Scientist: How does a nanobody get a grip on a mostly helical surface where greasy side chains lie among lysines and arginines? Burying the first kind pays, while stripping water from the second has a cost. The target is the anti-anti-sigma regulatory factor from Cyanobium gracile.

Target sequence: MIHPSGILDEVSGRALLGEVCQALSAGEERVVIACEGITFMDSNGFSALVRCLKKVREAGHRLSLQSPGPQMKMVLEMTGTDKIFEVV

Starting nanobody: EVQLVESGGGTVQPGGSLRLSCEVSGTLSSILAKGWDRQAPGKQRELVATIFIDGLINYADSVKGRFAISRDKDKNTVYLEMNNLKPEDTAVYYCDVRQFFFRTNRKYRSWGQGTQVTVSS

Colleague: Numbering runs sequentially along each chain, without an antibody scheme. All the structures and outcomes here come from prediction, and none from a bench measurement. Each mutant is compared with the reference, the best design so far. That begins as the starting nanobody, which the prediction cannot place reliably on the target.

Scientist: What does R98->N do in the binder's CDR3?

Colleague: It comes out behind in the prediction. A long, positive side chain becomes short and neutral, but neither design has a dependable placement, so contacts cannot explain the loss.

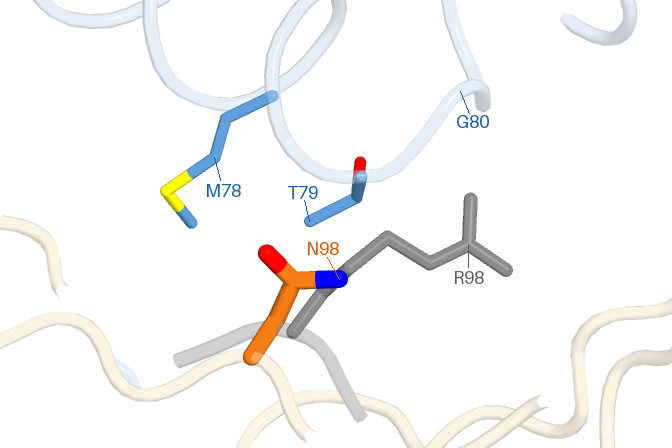
Binder mutation R98->N with target M78, T79 and G80; in the close-ups the old side chain is gray, the new one orange and the target's residues blue. Here and below, any dashes link polar atoms that lie close in one sampled model; the text counts only contacts that most of the models share.

Scientist: And D54->N + R98->Y?

Colleague: The pair is predicted to be harmful. It removes a negative charge from CDR2 and swaps a positive one in CDR3 for an aromatic ring. The binding mode stays unresolved, and neither mutation can be singled out.

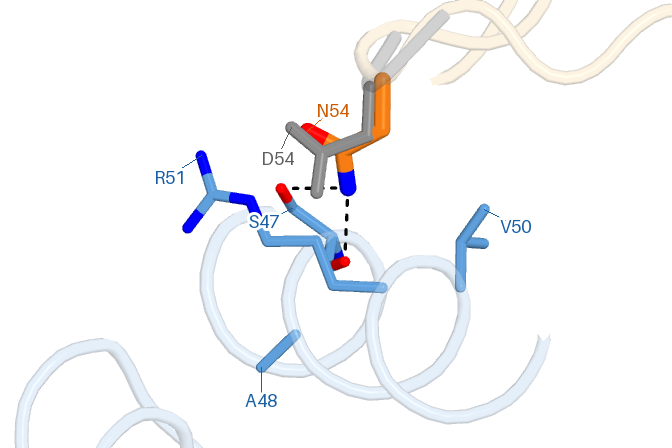
Binder mutation D54->N with target S47, A48, V50 and R51.

Scientist: What about F102->K, further along CDR3?

Colleague: The modelled interface deteriorates. Lysine is harder to bury than phenylalanine, which may matter, though there are no trustworthy contacts to check that against.

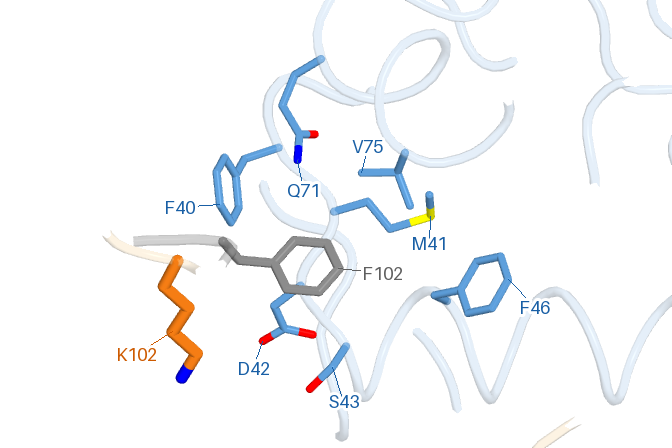
Binder mutation F102->K with target M41, D42, S43, F46 and V75.

Scientist: How does R98->I fare?

Colleague: It falls behind in the prediction. Putting a branched hydrocarbon in place of the arginine does not settle the nanobody on the target, and the cause of the drop is unclear.

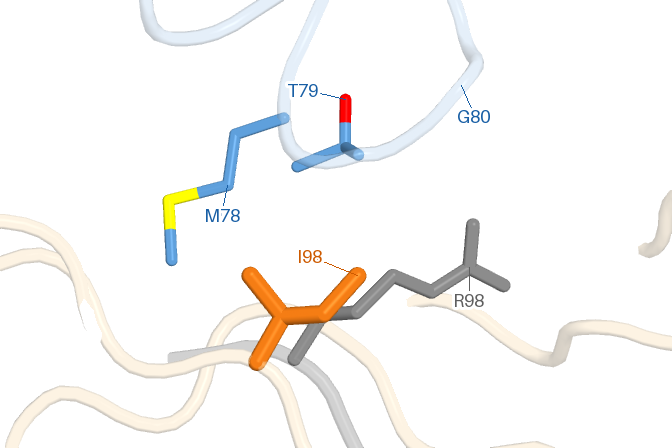
Binder mutation R98->I with target M78, T79 and G80.

Scientist: What happens with L32->N in CDR1?

Colleague: It is predicted to be harmless, with no real gain either. Asparagine is close to leucine in size but polar. With both designs uncertainly placed, the tie says little about this position, and the reference keeps its leucine.

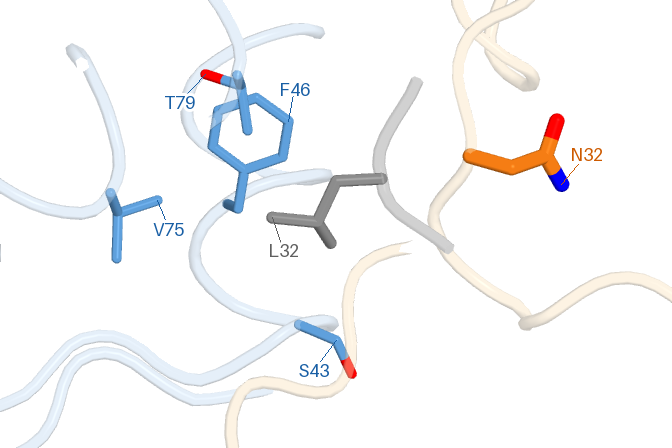
Binder mutation L32->N with target S43, F46, V75 and T79.

Scientist: Suppose the mutant is L32->F + F52->W.

Colleague: Then the modelled interface gets worse. Both side chains grow, one in CDR1 and one in CDR2. Larger rings offer more surface but need more room, and without a credible complex I cannot tell whether crowding is to blame.

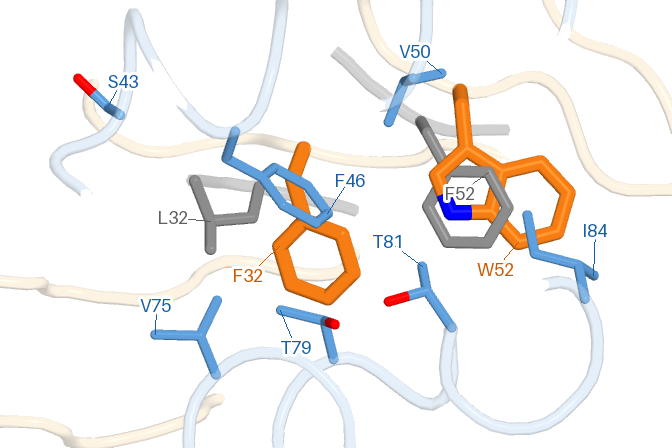
Binder mutations L32->F + F52->W with target F46, V50, T79, T81 and I84.

Scientist: What does N58->Y bring to CDR2?

Colleague: A predicted loss. A small amide gives way to an aromatic ring with a hydroxyl, but no reliable contacts emerge to account for the result.

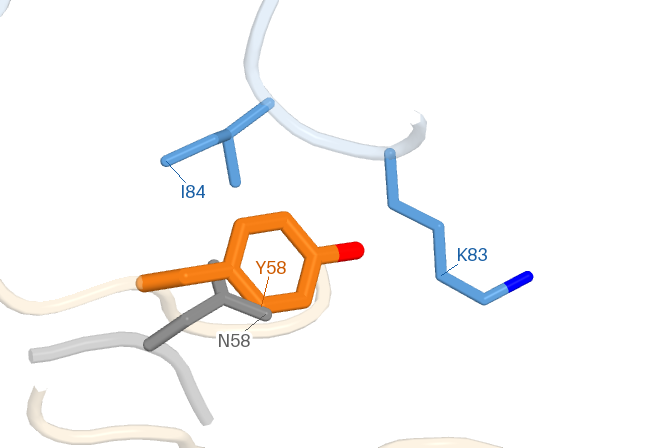
Binder mutation N58->Y with target K83 and I84.

Scientist: And R98->K + Y108->F, both in CDR3?

Colleague: The prediction puts it about level with the reference, which stays. These are conservative swaps, one keeping the positive charge and the other the ring. How the nanobody sits is still uncertain.

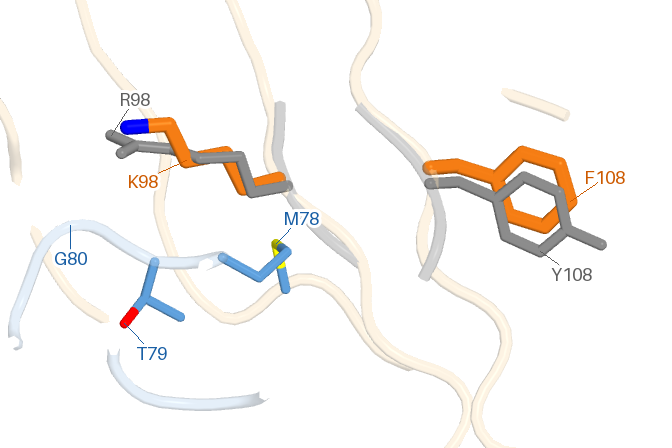
Binder mutations R98->K + Y108->F with target M78, T79 and G80.

Scientist: What about Y108->P?

Colleague: That is predicted to be harmful. Proline removes the aromatic ring, restricts the backbone and lacks an amide hydrogen. It could disturb CDR3, but no dependable structure supports that guess.

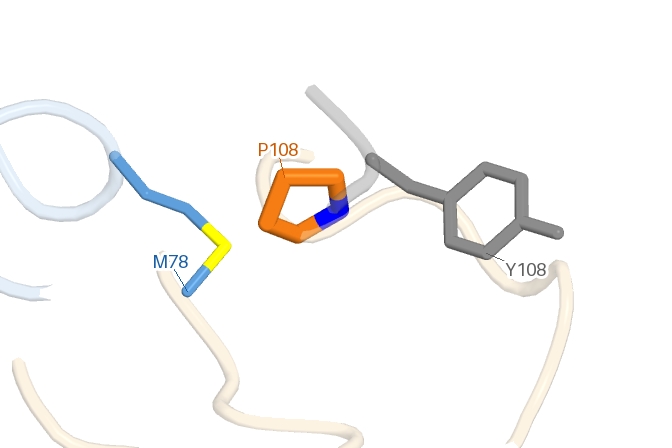
Binder mutation Y108->P with target M78.

Scientist: How does L56->D in CDR2 compare?

Colleague: It comes out behind in the prediction, so the starting sequence remains the reference. A hydrophobic side chain becomes a short acid, and the placement is too doubtful to show what is lost.

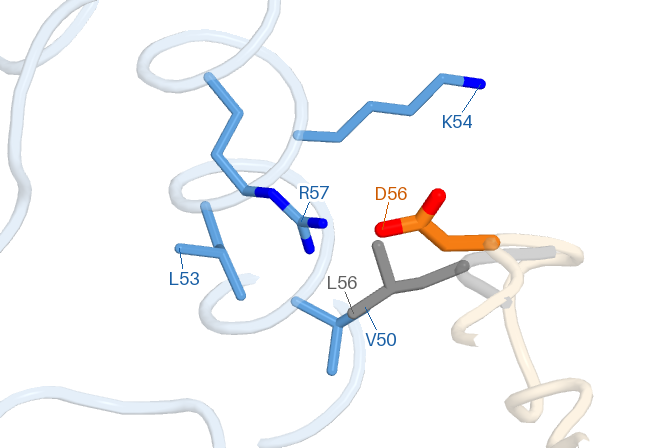
Binder mutation L56->D with target V50, L53, K54 and R57.

Scientist: What do you get from N58->W + Y108->S?

Colleague: The modelled interface improves, and this mutant becomes the reference. There is now a placement worth interpreting: the binder's W58 lies against target K83 and I84, while its S108 only grazes target M78. A broad indole can cover both an isoleucine and the hydrocarbon stem of a lysine, which may help. Still, tyrosine at 58 did not help on its own, and losing the ring at 108 could matter too, so the credit belongs to the pair.

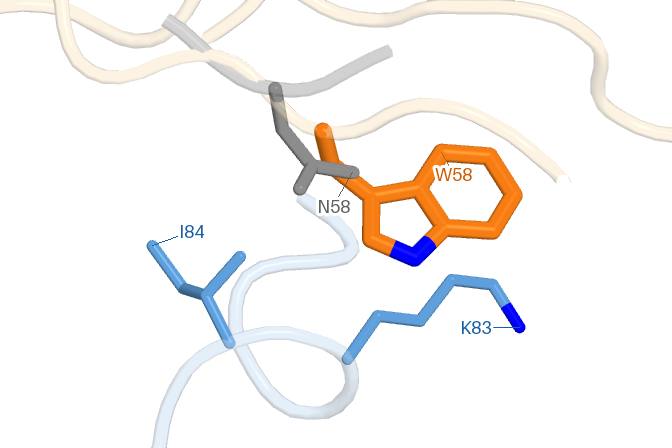
Binder mutation N58->W with target K83 and I84.

Scientist: On that background, what does D54->L do?

Colleague: It comes out ahead in the prediction and is carried forward. The binder's D54 makes a hydrogen bond to target S47 and rests against S47 and R51. Leucine gives up S47, keeps R51 and reaches V50. The backbone hydrogen bond to target K54 survives, and the neighbouring binder residue I53 now meets V50 as well.

My inference is that covering this valine with nonpolar side chains is worth more than the lost hydrogen bond. An acid beside an arginine looks attractive on paper, but it has to pay for any water it sheds.

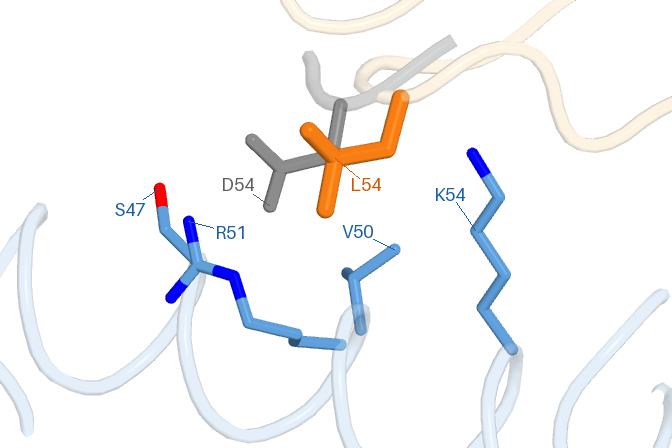
Binder mutation D54->L with target S47, V50, R51 and K54.

Scientist: Next is L56->E + I57->Q, also in CDR2.

Colleague: The modelled interface deteriorates sharply. In the reference, the binder's L56 nestles among target V50, L53, K54 and I84. Glutamate retains only K54, and binder I53 loses its contact with V50. Position 57 just brushes target I84 as either isoleucine or glutamine. That points to position 56 as the likelier cause, a charge being a poor substitute in a largely hydrophobic spot, although the two mutations are not separated here.

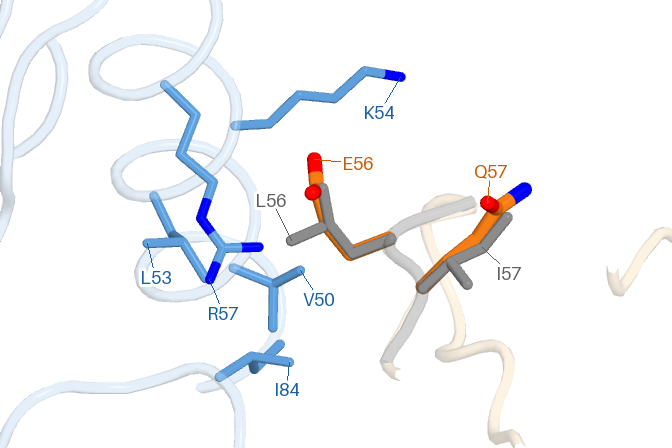
Binder mutations L56->E + I57->Q with target V50, L53, K54, R57 and I84.

Scientist: What about L32->V + R98->V, spanning CDR1 and CDR3?

Colleague: This mutant comes out far ahead in the prediction and takes over as the reference. The binder's L32 touches target F46 and T79, whereas V32 keeps only T79. Binder R98 also lies against T79, whereas V98 merely skims M78. Elsewhere in CDR3, F100 gains contact with target M78 and T79, and F102 loses target M41.

Both mutated residues thus touch less than before. Perhaps the smaller side chains make room for F100 to settle against the helix. Neither valine is isolated, though, and replacing R98 with asparagine or isoleucine hurt the starting design, so removing that arginine is no general rule.

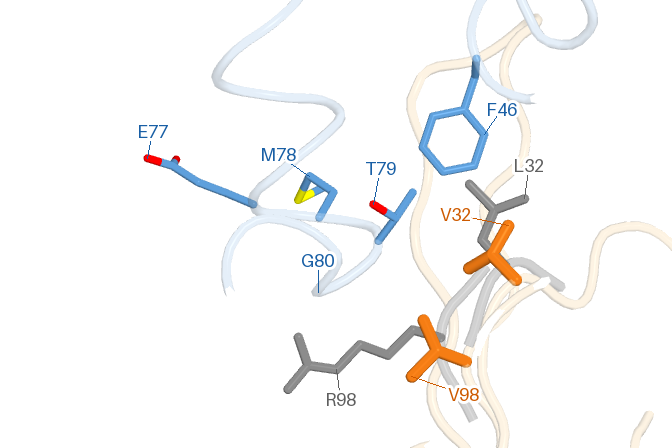
Binder mutations L32->V + R98->V with target F46, M78, T79 and G80.

Scientist: How does L56->Y + N105->R turn out?

Colleague: It is predicted to be very harmful. The reference has binder L56 in its hydrophobic cluster and N105, in CDR3, against target M74. The mutant can no longer be positioned with any assurance. Tyrosine may be too bulky for the leucine's place, or arginine may sit badly by the methionine; either or both could be responsible.

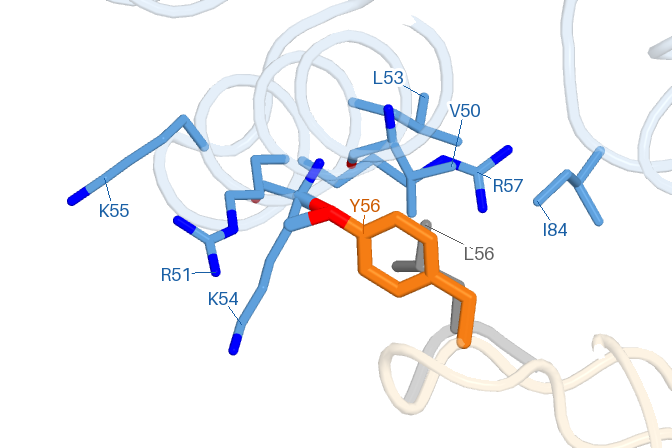
Binder mutation L56->Y with target V50, L53, K54, R57 and I84.

Scientist: And I57->E + F100->V?

Colleague: The modelled interface holds about steady, and the reference is unchanged. Binder position 57 stays at the fringe, with only glancing contact to target R57 and I84 before and after. At binder position 100, valine keeps target M78 and T79 but loses the phenylalanine's reach to M74 and V75. Meanwhile binder I53 picks up target S47. Contact with M78 and T79 may be the part that counts, although a gain from one mutation could be hiding a loss from the other.

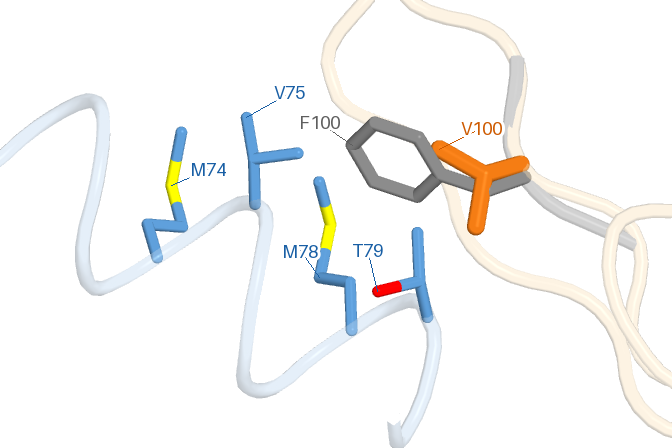
Binder mutation F100->V with target M74, V75, M78 and T79.

Scientist: What does L56->V do by itself?

Colleague: It falls far behind in the prediction. Valine keeps target I84 but loses V50, L53 and K54. Binder W58 gains a contact with I84, while F100 loses target M74. Since valine is also hydrophobic, greasiness alone is evidently not enough. It is a carbon shorter and branches next to the backbone, so it probably cannot span the space that leucine fills.

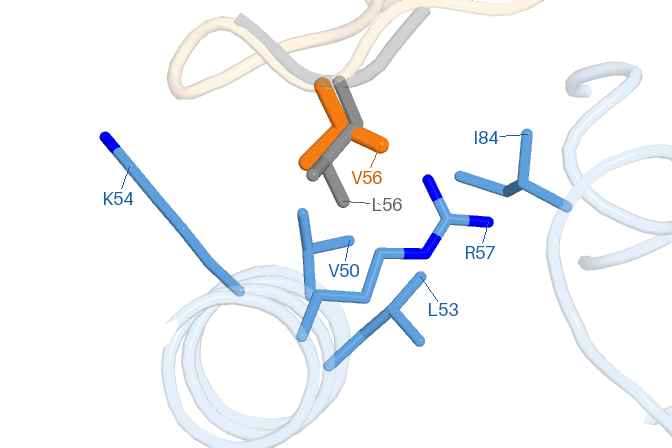
Binder mutation L56->V with target V50, L53, K54, R57 and I84.

Scientist: And L56->S?

Colleague: The modelled interface deteriorates badly, and the nanobody no longer has a reliable placement. Serine is small and polar, so it presumably cannot replace leucine's contacts with target V50, L53, K54 and I84. Every replacement at binder position 56, alone or paired, does worse, which suggests a need for both leucine's shape and its nonpolar character.

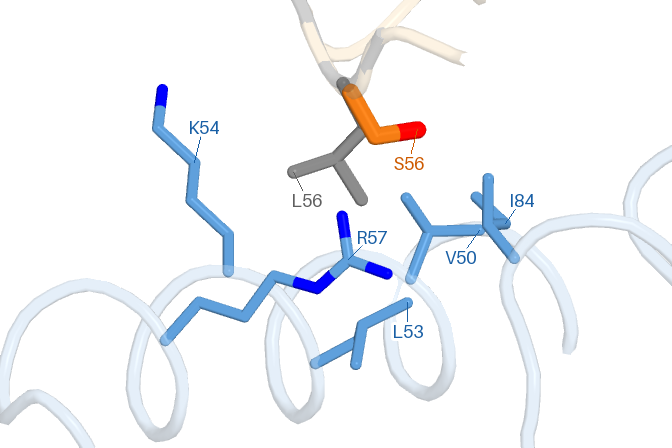
Binder mutation L56->S, laid onto the earlier design's pose, with target V50, L53, K54, R57 and I84.

Scientist: Which design is best overall?

Colleague: The one carrying L32->V + D54->L + N58->W + R98->V + Y108->S. It comes out far ahead of the start in the prediction, and its modelled interface is a confident one.

Final nanobody: EVQLVESGGGTVQPGGSLRLSCEVSGTLSSIVAKGWDRQAPGKQRELVATIFILGLIWYADSVKGRFAISRDKDKNTVYLEMNNLKPEDTAVYYCDVVQFFFRTNRKSRSWGQGTQVTVSS

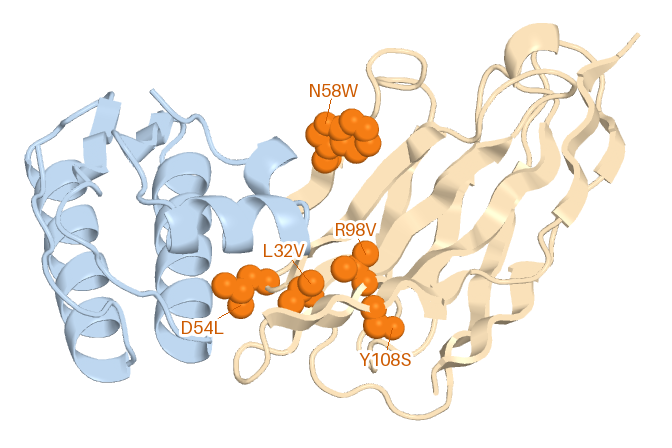
The whole final complex, with the target pale blue, the binder pale orange and the side chains that differ from the start as orange spheres.

Scientist: So what does this target want from a binder?

Colleague: The predictions favor well-fitted nonpolar side chains over its helices. In CDR2, the clearest preferences are leucine at 56, against target V50, L53, K54 and I84, and leucine rather than aspartate at 54, against target V50 and R51 with a backbone hydrogen bond to K54. Around them, binder I53 covers target F46 and V50, and binder F52 meets target G80, T81 and I84. Binder W58 and framework L47 both lean on target K83.

In CDR3, binder F100 covers target M74, V75, M78 and T79, though valine is tolerated there alongside I57->E. Binder F102 lies against target D42, S43, F46 and V75, while N105 and K107 touch target M74 and M78 respectively. The predictions favor compact valines at binder positions 32 and 98 as a pair, and tryptophan at 58 together with serine at 108.

They argue against shortening binder L56 or making it polar, and, less cleanly, against enlarging it. Lysine at 102 and proline at 108 also look unfavorable, on the weaker evidence of poorly placed designs. Nor do the target's positive charges make acids a safe choice: at binder positions 54 and 56, the predictions favor hydrocarbon that fits.